# A nanobody on a bacterial carrier domain, change by change

The target is a carrier domain-containing protein from Bacteria.

Target sequence: MTDKLEIVPERDVKEVLRRYITENFLSRAGLKGLDDTDSLMEKGIIDSTGVLELLGFIEEEFTIRVEDGEVIPDNLDSLQKLTTFIQRKLAHAGQ

Starting nanobody sequence: QVQLVESGGGLVQAGGSLRLSCAASGITDILAAMAWYRQDPGKQRALVARIFARGYTVYDDSVKGRFTISRDNAKNTVHLQMNSLKPEDTAVYYCNAYSAGSVAAYWGQGTQVTVSS

Here is the predicted structure of the unmutated complex.
Amino acid sequence: MTDKLEIVPERDVKEVLRRYITENFLSRAGLKGLDDTDSLMEKGIIDSTGVLELLGFIEEEFTIRVEDGEVIPDNLDSLQKLTTFIQRKLAHAGQ
Amino acid sequence: QVQLVESGGGLVQAGGSLRLSCAASGITDILAAMAWYRQDPGKQRALVARIFARGYTVYDDSVKGRFTISRDNAKNTVHLQMNSLKPEDTAVYYCNAYSAGSVAAYWGQGTQVTVSS
């Protein structure tokens, strides 16, 4: 049992991302809450400059590297997509 | 080889404070996360607090406002400041670290915290 690799839990990654997005983007958009599946771009929470700020944050906070080909809406455009993407990178970083 | 060594546990009266420390050695990269878990007799380990590389934190609801996790990346150490301790905080506390670069989790040997009424 103790030999299985244990990835940082999804709930913890999501909580950090929710707090970061709330503190840095949500109030500027005039929104009070963020649903896990809300489009960050369509709701005006994050623009293209905001994506660069977000990438810098997630690379530093989670010690992962985001490749240019991974900078796509399917990875980044909602809290849930971000969480899933970061979990994947944490489990496969250095592979 | 990576080793995590906890310290700072002990016996304290309810309402008191303890500061747990954990030093990680043998690590060549910045740890993605460091955490404290607790284990009660006969139960699985449960998260108490986690801190990520830049300092974002996650806490179990039962300790919010009483416990503070912090890390020193230069020394690869994590601390848990435990204030307003209650008898139900009695447990073995384990240090945990996750390296994204190595895709590996590490555990310390545990340190006993006992809070008497």
């Amino acid at each position: 049992m103790t030999d299985k690799l244990e990835i940082v839990p999804e709930r913890d990654v999501k909580e950090v991302l929710r707090r970061y997005i709330t503190e840095n983007f949500l109030s500027r958009a005039g929104l009070k809450g963020l649903d896990d599946t809300d489009s960050l771009m369509e709701k005006g929470i994050i623009d293209s400059t905001g994506v660069l700020e977000l990438l810098g944050f997630i690379e530093e906070e989670f010690t992962i590297r985001v490749e240019d080909g991974e900078v796509i809406p399917d990875n980044l455009d909602s809290l849930q997509k971000l969480t899933t993407f970061i979990q994947r990178k944490l489990a496969h970083a250095g592979q | 080889q990576v080793q995590l060594v906890e310290s700072g546990g002990g016996l304290v009266q309810a309402g008191g404070s303890l500061r747990l420390s954990c030093a990680a050695s043998g690590i060549t990269d910045i740890l993605a996360a460091m955490a404290w878990y607790r284990q009660d007799p006969g139960k699985q380990r449960a998260l108490v607090a986690r801190i990520f590389a830049r300092g974002y934190t996650v806490y179990d609801d039962s300790v919010k406002g009483r416990f503070t996790i912090s890390r020193d990346n230069a020394k690869n150490t994590v601390h848990l400041q435990m204030n307003s301790l209650k008898p139900e905080d009695t447990a073995v506390y384990y240090c945990n670290a996750y390296s994204a670069g190595s895709v590996a989790a590490y555990w310390g040997q545990g340190t006993q915290v006992t809070v008497s009424s």

Every structure and every binding outcome below is computed from models, and none has been tested in the laboratory. Residues are numbered sequentially along each chain, not by an antibody numbering scheme.

## CDR3 beside F62 and L90, CDR2 beside E15 and E60

Q: What is the expected binding outcome of A100→K, relative to the starting design, which is the current lead?

A: Likely much impaired, so the starting design stays the lead. A100 sits in CDR3, where its small side chain only lightly meets the target's F62, T63, L90 and A93. With K100 the model finds no placement it can trust, so there are no new contacts to read. A plausible reason is size: a long side chain may not fit where alanine makes such light contact.

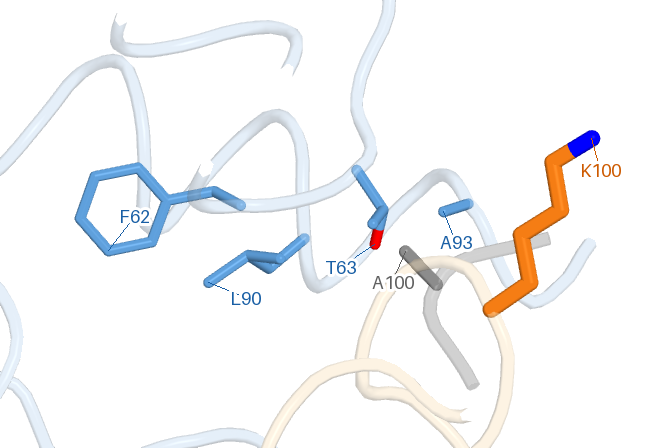
Close-up of A100→K, with the old side chain in gray, the new one in orange and the target's F62, T63, L90 and A93 in blue. Each close-up shows one of several predicted models, with close polar atoms joined by dashes; a bond that most other predictions lack is treated as absent in the text.

Q: What verdict does R54→G get for binding the target?

A: Strongly unfavourable; predicted binding falls far, and the lead is unchanged. In CDR2, R54 packs against the target's E60 and E61, forms a salt bridge with E60, and hydrogen-bonds to E61 through its own backbone. Glycine has no side chain to offer those acids, and the model gives no reliable pose for the variant. The loss of a positive charge facing two acidic residues probably matters here.

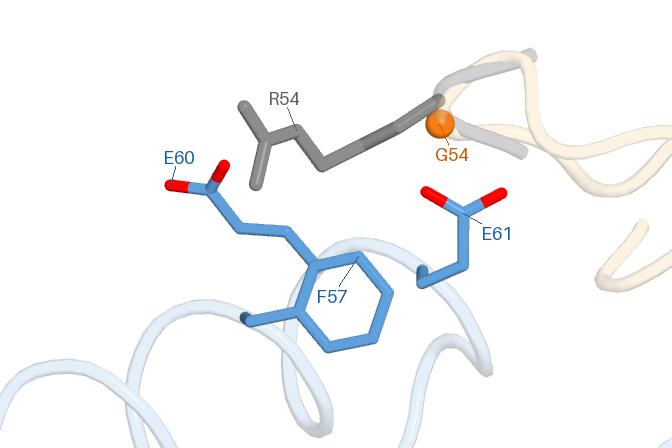
Close-up of R54→G, with the variant laid onto the earlier design's pose and the target's F57, E60 and E61 drawn.

Q: How would you describe the impact of V58→L on binding?

A: Strongly negative, most likely, and the replacement is not kept. V58, in CDR2, rests against the target's D12 and E15. Leucine is just as greasy but slightly larger, and the modelled complex no longer settles convincingly. Since the character of the side chain hardly changes, the extra bulk is the likelier problem.

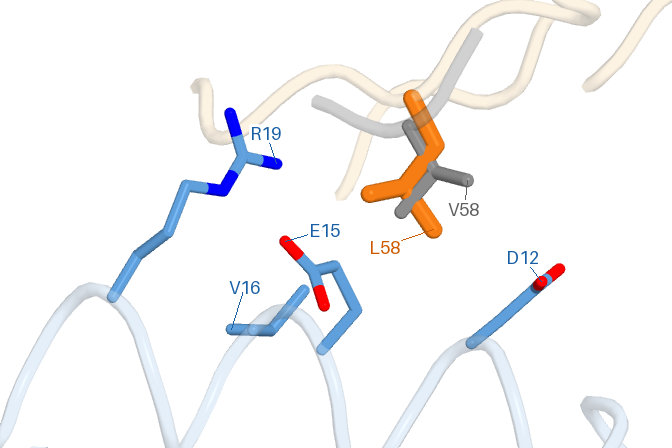
Close-up of V58→L, with the target's D12, E15, V16 and R19 drawn.

## CDR3 along I7, L90 and A93

Q: Does Y98→F, made together with G101→Q, weaken the interaction between the binder and the target?

A: Yes, the interaction is predicted to weaken, though not as drastically as in the variants above, and the lead stands. Both residues are in CDR3. Y98 packs on the target's E6, I7, V8 and L90, and its side chain hydrogen-bonds to the backbone of L90. F98 keeps only V8 and L90, and without a hydroxyl it cannot make that hydrogen bond. Residue 101 touches A93 lightly before and after, while the binder's R50 loses its packing on D12. The missing hydroxyl may contribute, but the pair was modelled together, so neither replacement can be blamed alone.

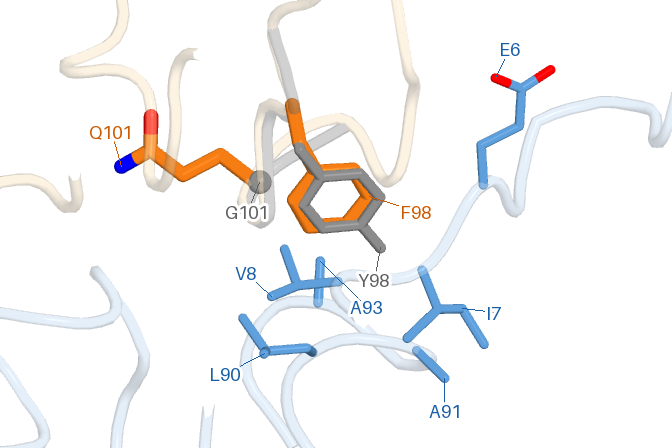
Close-up of Y98→F with G101→Q, with the target's E6, I7, V8, L90, A91 and A93 drawn.

Q: Relative to the current lead, is the G101→Y variant a tighter or a looser binder of the target?

A: Much looser, by prediction, so G101 remains. This CDR3 glycine has only a light contact with the target's A93. Tyrosine puts a large aromatic ring there, and the model no longer offers a dependable pose. The ring may be hard to accommodate, but with no contacts to inspect that remains a guess.

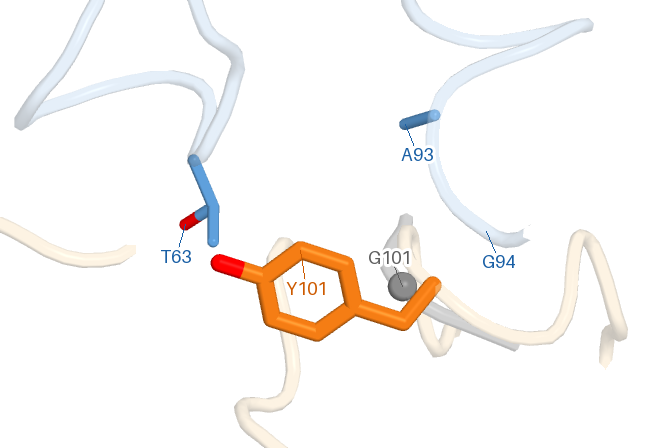
Close-up of G101→Y, with the target's T63, A93 and G94 drawn.

## CDR2 at R19 and E23, CDR3 at F62 and A91

Q: Does the Y56→N variant weaken or strengthen the association of the binder with the target?

A: It weakens it severely, according to the prediction, and the lead does not change. Y56 is among the best-connected residues in CDR2. It packs on the target's V16, R19, Y20, F57 and E61, hydrogen-bonds to E23, and makes a further hydrogen bond to E61 through its backbone. Asparagine is polar but much smaller and has no ring, and the modelled pose is not trustworthy. Losing the broad aromatic surface is the likely cost.

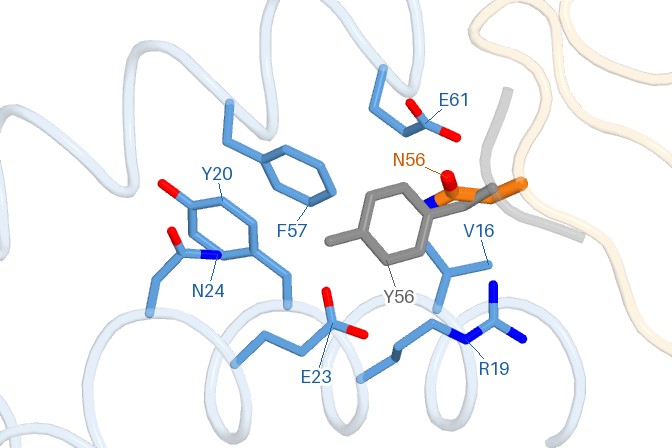
Close-up of Y56→N, with the target's V16, R19, Y20, E23, N24, F57 and E61 drawn.

Q: What is the expected binding outcome of A100→E, relative to the current lead?

A: Likely much impaired, and A100 is retained. This is the same CDR3 position as in the first variant, lying lightly against the target's F62, T63, L90 and A93, but now the new charge is negative instead of positive. Again no credible placement emerges. Two opposite charges faring equally badly suggests that size, more than the sign of the charge, is the difficulty.

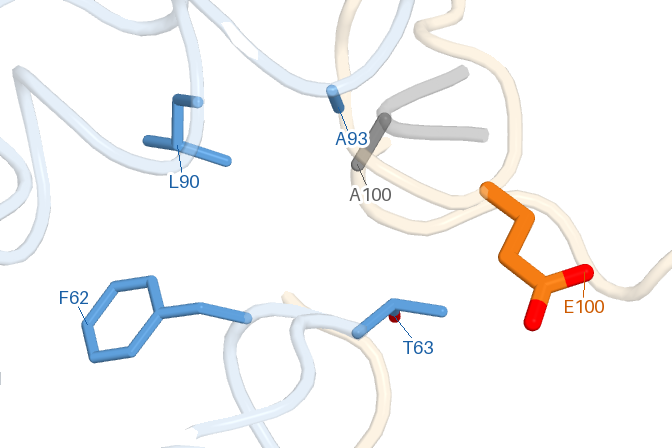
Close-up of A100→E, with the target's F62, T63, L90 and A93 drawn.

Q: What verdict does A100→R get for binding the target?

A: Strongly unfavourable; predicted binding drops far below the lead, which is kept. Arginine is longer still than lysine, and it replaces the same small alanine next to the target's F62, T63, L90 and A93. The model cannot place it with any assurance. The inference about size holds: this spot seems to have little room for a long side chain.

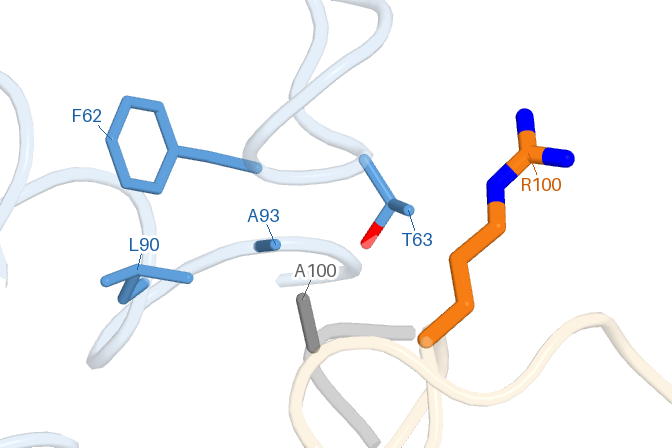
Close-up of A100→R, with the variant laid onto the earlier design's pose and the target's F62, T63, L90 and A93 drawn.

Q: How would you describe the impact of R50→P combined with V103→I on binding?

A: Strongly negative, most likely, so neither replacement is carried forward. R50, in CDR2, packs on the target's P9 and D12 and forms a salt bridge with D12; V103, in CDR3, packs on A91 and A93. With both changed, no reliable pose is found. Proline cannot form the salt bridge, which may well hurt, but isoleucine is also bulkier than valine, and this variant does not separate the two effects.

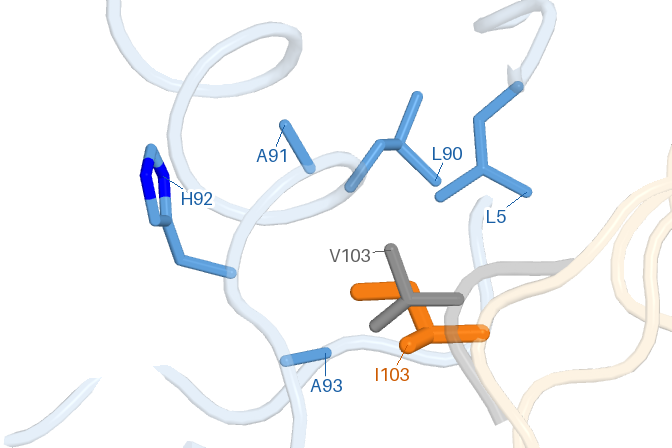
Close-up of V103→I, with the variant laid onto the earlier design's pose and the target's L5, L90, A91, H92 and A93 drawn.

Q: Does V103→A weaken the interaction between the binder and the target?

A: No, the interaction is predicted to tighten, and V103→A becomes part of the current lead. V103 packs on the target's A91 and A93; the smaller A103 keeps both and adds H92. A reduced side chain may let CDR3 sit more comfortably against this stretch of small residues. Every variant from here on carries A103.

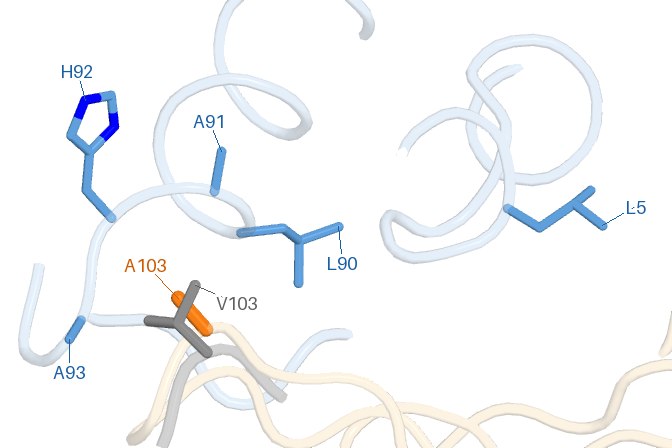
Close-up of V103→A, with the target's L5, L90, A91, H92 and A93 drawn.

## CDR2 against E60, E61 and F62

Q: Relative to the current lead, is the R54→G variant, now built on A103, a tighter or a looser binder of the target?

A: Much looser, by prediction, so R54 stays. The new background does not rescue glycine. This time the model places the binder differently on the target, with G54 only grazing V71 and I72 instead of R54 engaging E60 and E61. As before, the absent positive charge is a reasonable explanation, since nothing at this position now answers the two acids.

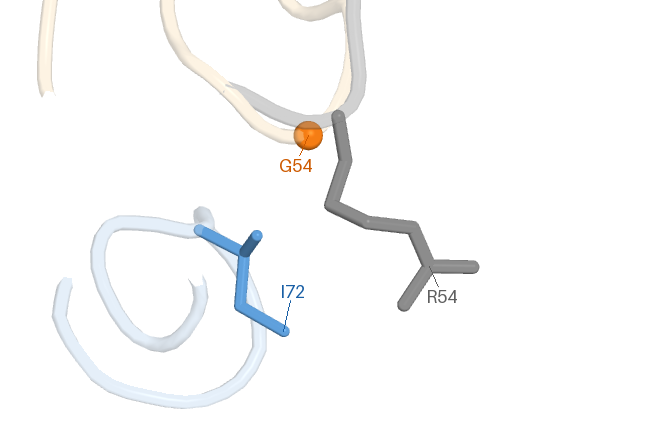
Close-up of R54→G, with the old binder laid onto the new pose and the target's I72 drawn.

Q: Does the F52→W variant weaken or strengthen the association of the binder with the target?

A: It weakens it severely, according to the prediction, and F52 is kept. This CDR2 phenylalanine packs on the target's V8, D12, V16, E61 and F62, a largely greasy patch. Tryptophan is aromatic too, yet the model gives no pose worth relying on. Because the aromatic character is preserved, the larger ring system is the likelier obstacle.

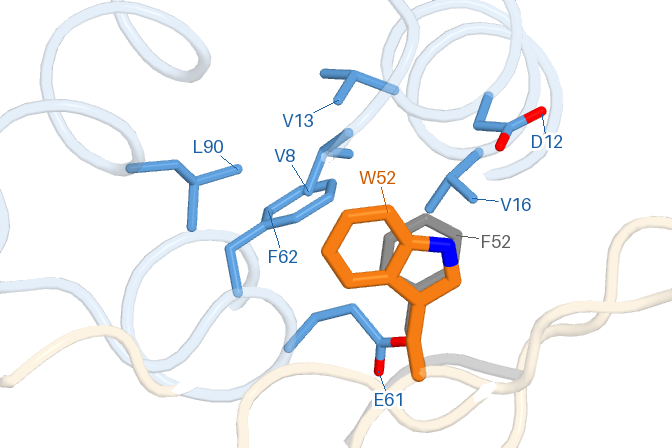
Close-up of F52→W, with the target's V8, D12, V13, V16, E61, F62 and L90 drawn.

Q: What is the expected binding outcome of I30→S together with R54→Y, relative to the current lead?

A: Likely impaired, though less severely than with glycine at position 54, and the lead holds. In CDR1, I30 packs on the target's T63; S30 merely skims D68. In CDR2, Y54 leaves E60 and E61 behind and packs on I72 and P73, because the whole modelled pose has shifted. Tyrosine carries no positive charge for the acids, which may encourage the shift, but the loss of I30's greasy side chain could contribute as well.

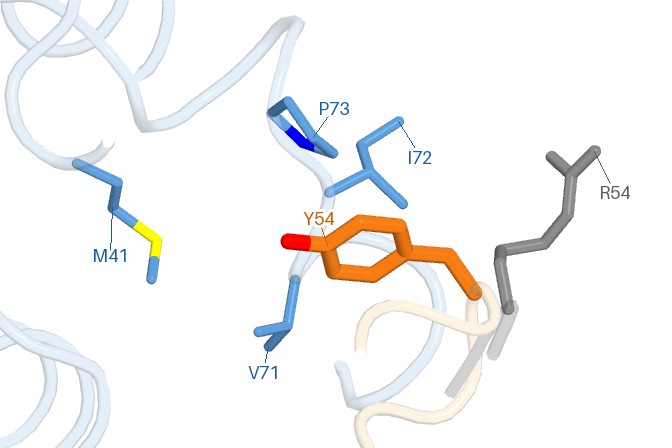
Close-up of R54→Y, with the old binder laid onto the new pose and the target's M41, V71, I72 and P73 drawn.

## CDR3 at L90 and G94, CDR2 at E60

Q: What verdict does Y98→L with G101→E get for binding the target?

A: Strongly unfavourable; predicted binding falls far, and both original residues remain. Y98 packs on the target's E6, I7, V8 and L90 and hydrogen-bonds to the backbone of L90, while G101 lightly meets A93 and G94. No dependable pose appears for the pair. Leucine is greasy but cannot supply the tyrosine's hydrogen bond, a probable handicap; how much the new acid at 101 adds is unknown.

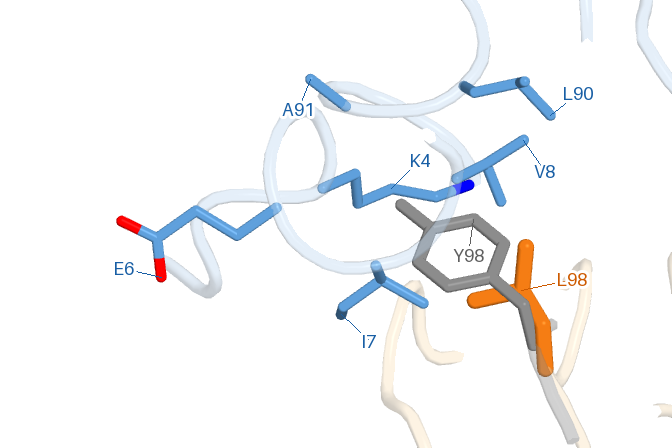
Close-up of Y98→L, with the target's K4, E6, I7, V8, L90 and A91 drawn.

Q: How would you describe the impact of R54→K on binding?

A: Positive, most likely, and K54 joins A103 in the current lead. K54 still packs on the target's E60 and E61 and keeps the backbone hydrogen bond to E61, although the salt bridge R54 made with E60 is no longer seen. Lysine preserves the positive charge, which suits this acidic spot. Why it should be predicted to do better than arginine, the contacts do not explain.

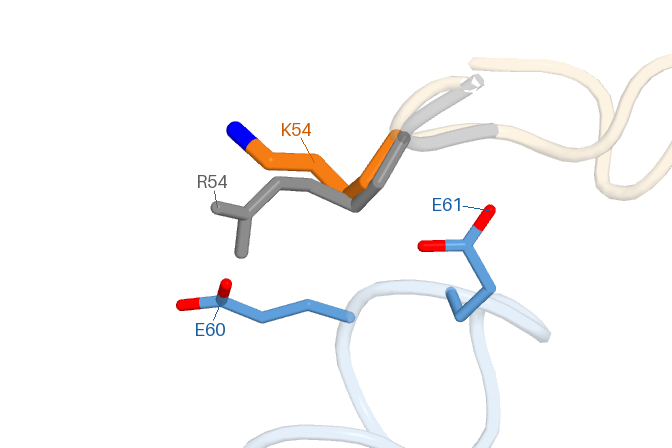
Close-up of R54→K, with the target's E60 and E61 drawn.

Q: Does Y106→T weaken the interaction between the binder and the target?

A: Yes, the interaction is predicted to weaken greatly, and Y106 is retained. This is a residue late in CDR3 with no lasting contact to the target, and T106 has none either. The one recorded loss is elsewhere: the binder's Y98 no longer packs on the target's E6. That seems too little to account for so large a drop, so the cause stays open.

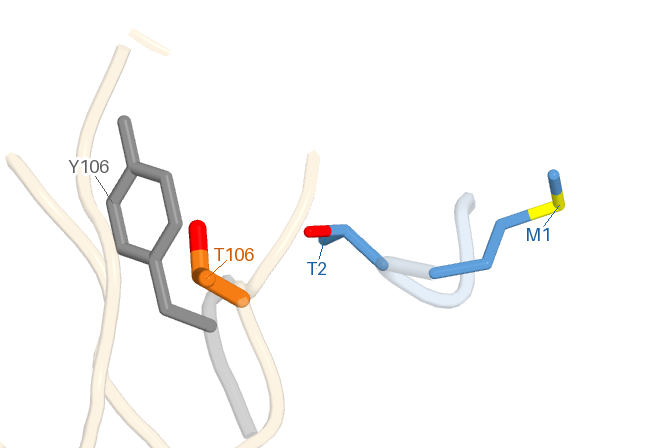
Close-up of Y106→T, with the target's M1 and T2 drawn.

Q: Relative to the current lead, is the variant with A100→V and G101→N a tighter or a looser binder of the target?

A: Much looser, by prediction, so neither replacement is kept. V100 gains packing on the target's I64 and A93, and N101 touches A93 and G94 as lightly as glycine did. Meanwhile, R50 loses P9, and both Y98 and A105 lose E6. The bulkier side chain at 100 may push neighbouring contacts out of place, but the two replacements are not separated.

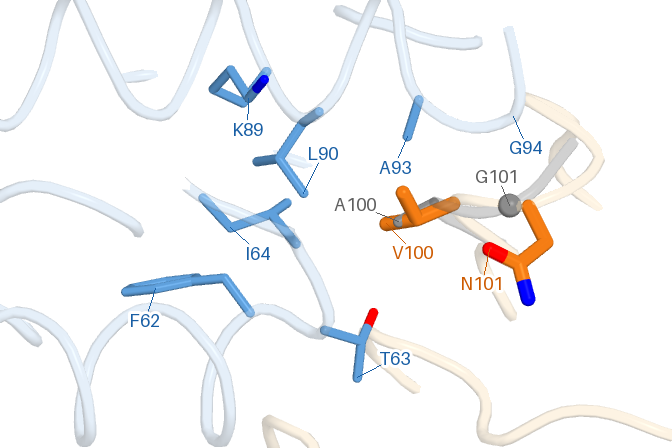
Close-up of A100→V with G101→N, with the target's F62, T63, I64, K89, L90, A93 and G94 drawn.

## CDR2 at R19, CDR1 and CDR3 at T63 and G94

Q: Does the Y56→R variant weaken or strengthen the association of the binder with the target?

A: It weakens it severely, according to the prediction, and Y56 stays. The tyrosine's packing on the target's V16, R19, Y20, F57 and E61 and its hydrogen bond to E23 are replaced by nothing the model can show with confidence. Arginine is long and could in principle meet the nearby acids, but it lacks an aromatic ring, the same shortfall as asparagine.

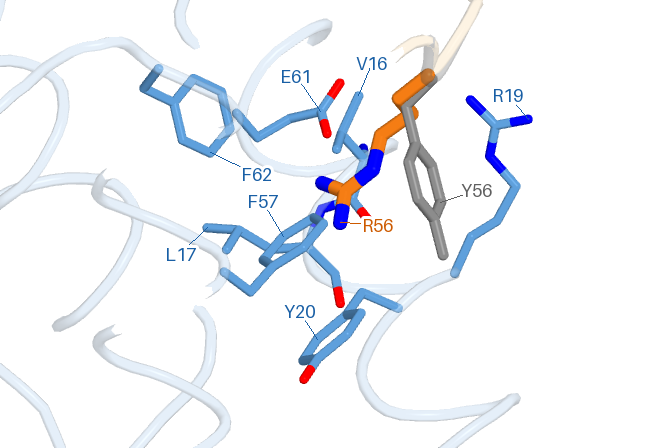
Close-up of Y56→R, with the variant laid onto the earlier design's pose and the target's V16, L17, R19, Y20, F57, E61 and F62 drawn.

Q: What is the expected binding outcome of L31→M together with G101→K, relative to the current lead?

A: Likely improved, and both replacements are carried forward. M31, in CDR1, touches the target's T63 as faintly as L31 did. In CDR3, K101 gains a hydrogen bond between its backbone and that of G94, where G101 had only light contacts with A93 and G94. That bond may help, but it does not involve the lysine side chain, and the pair's benefit cannot be assigned to either replacement.

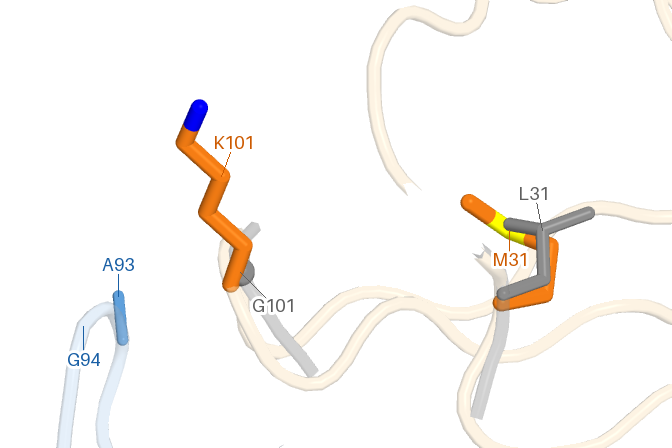
Close-up of G101→K with L31→M, with the target's A93 and G94 drawn.

## The overall best design

The last variant is the overall best. It differs from the starting nanobody by L31→M, R54→K, G101→K and V103→A, and is predicted to bind far better than the start, with a confidently modelled interface.

Final nanobody sequence: QVQLVESGGGLVQAGGSLRLSCAASGITDIMAAMAWYRQDPGKQRALVARIFAKGYTVYDDSVKGRFTISRDNAKNTVHLQMNSLKPEDTAVYYCNAYSAKSAAAYWGQGTQVTVSS

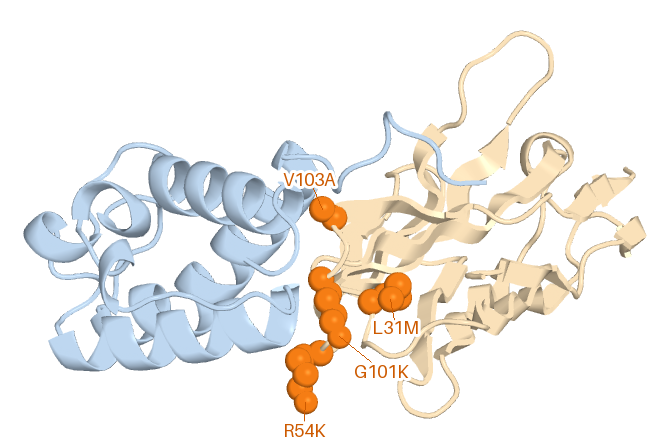
The whole final complex, with the target in pale blue, the binder in pale orange and the side chains that differ from the start as orange spheres.

## What this target wants from a binder

Q: Which positions carry the interface, and what does each seem to need?

A: CDR2 does much of the work. The predictions favor a positive charge at 54, facing the target's E60 and E61: lysine does best, arginine serves, and glycine fails twice. Tyrosine at 56 is favored over both asparagine and arginine, phenylalanine at 52 over tryptophan, and valine at 58 over leucine. R50 pairs with D12 and looks worth keeping, although its only replacement, proline, was modelled alongside another change. A53 and G55 add backbone hydrogen bonds to E61 and were never varied.

In CDR3, a small residue is favored at 103, against A91, H92 and A93, with alanine ahead of valine. Position 100 should stay alanine, since every larger side chain modelled there does much worse, though valine came with a second change. Tyrosine at 98 packs on I7, V8 and L90 and hydrogen-bonds to L90's backbone; phenylalanine and leucine both coincide with losses, but always with position 101 altered too.

Q: What is best avoided, and what remains uncertain?

A: The predictions advise against extra bulk at 52, 58 and 100, against losing the positive charge at 54, and against losing the aromatic ring at 56. Position 101 is harder to read: lysine appears in an improved pair, tyrosine alone does badly, and glutamine, glutamate and asparagine appear only in losing pairs. In CDR1, I30 packs on T63, but serine there was modelled only together with a change at 54. Y106 is best left alone, even though its contacts do not show why.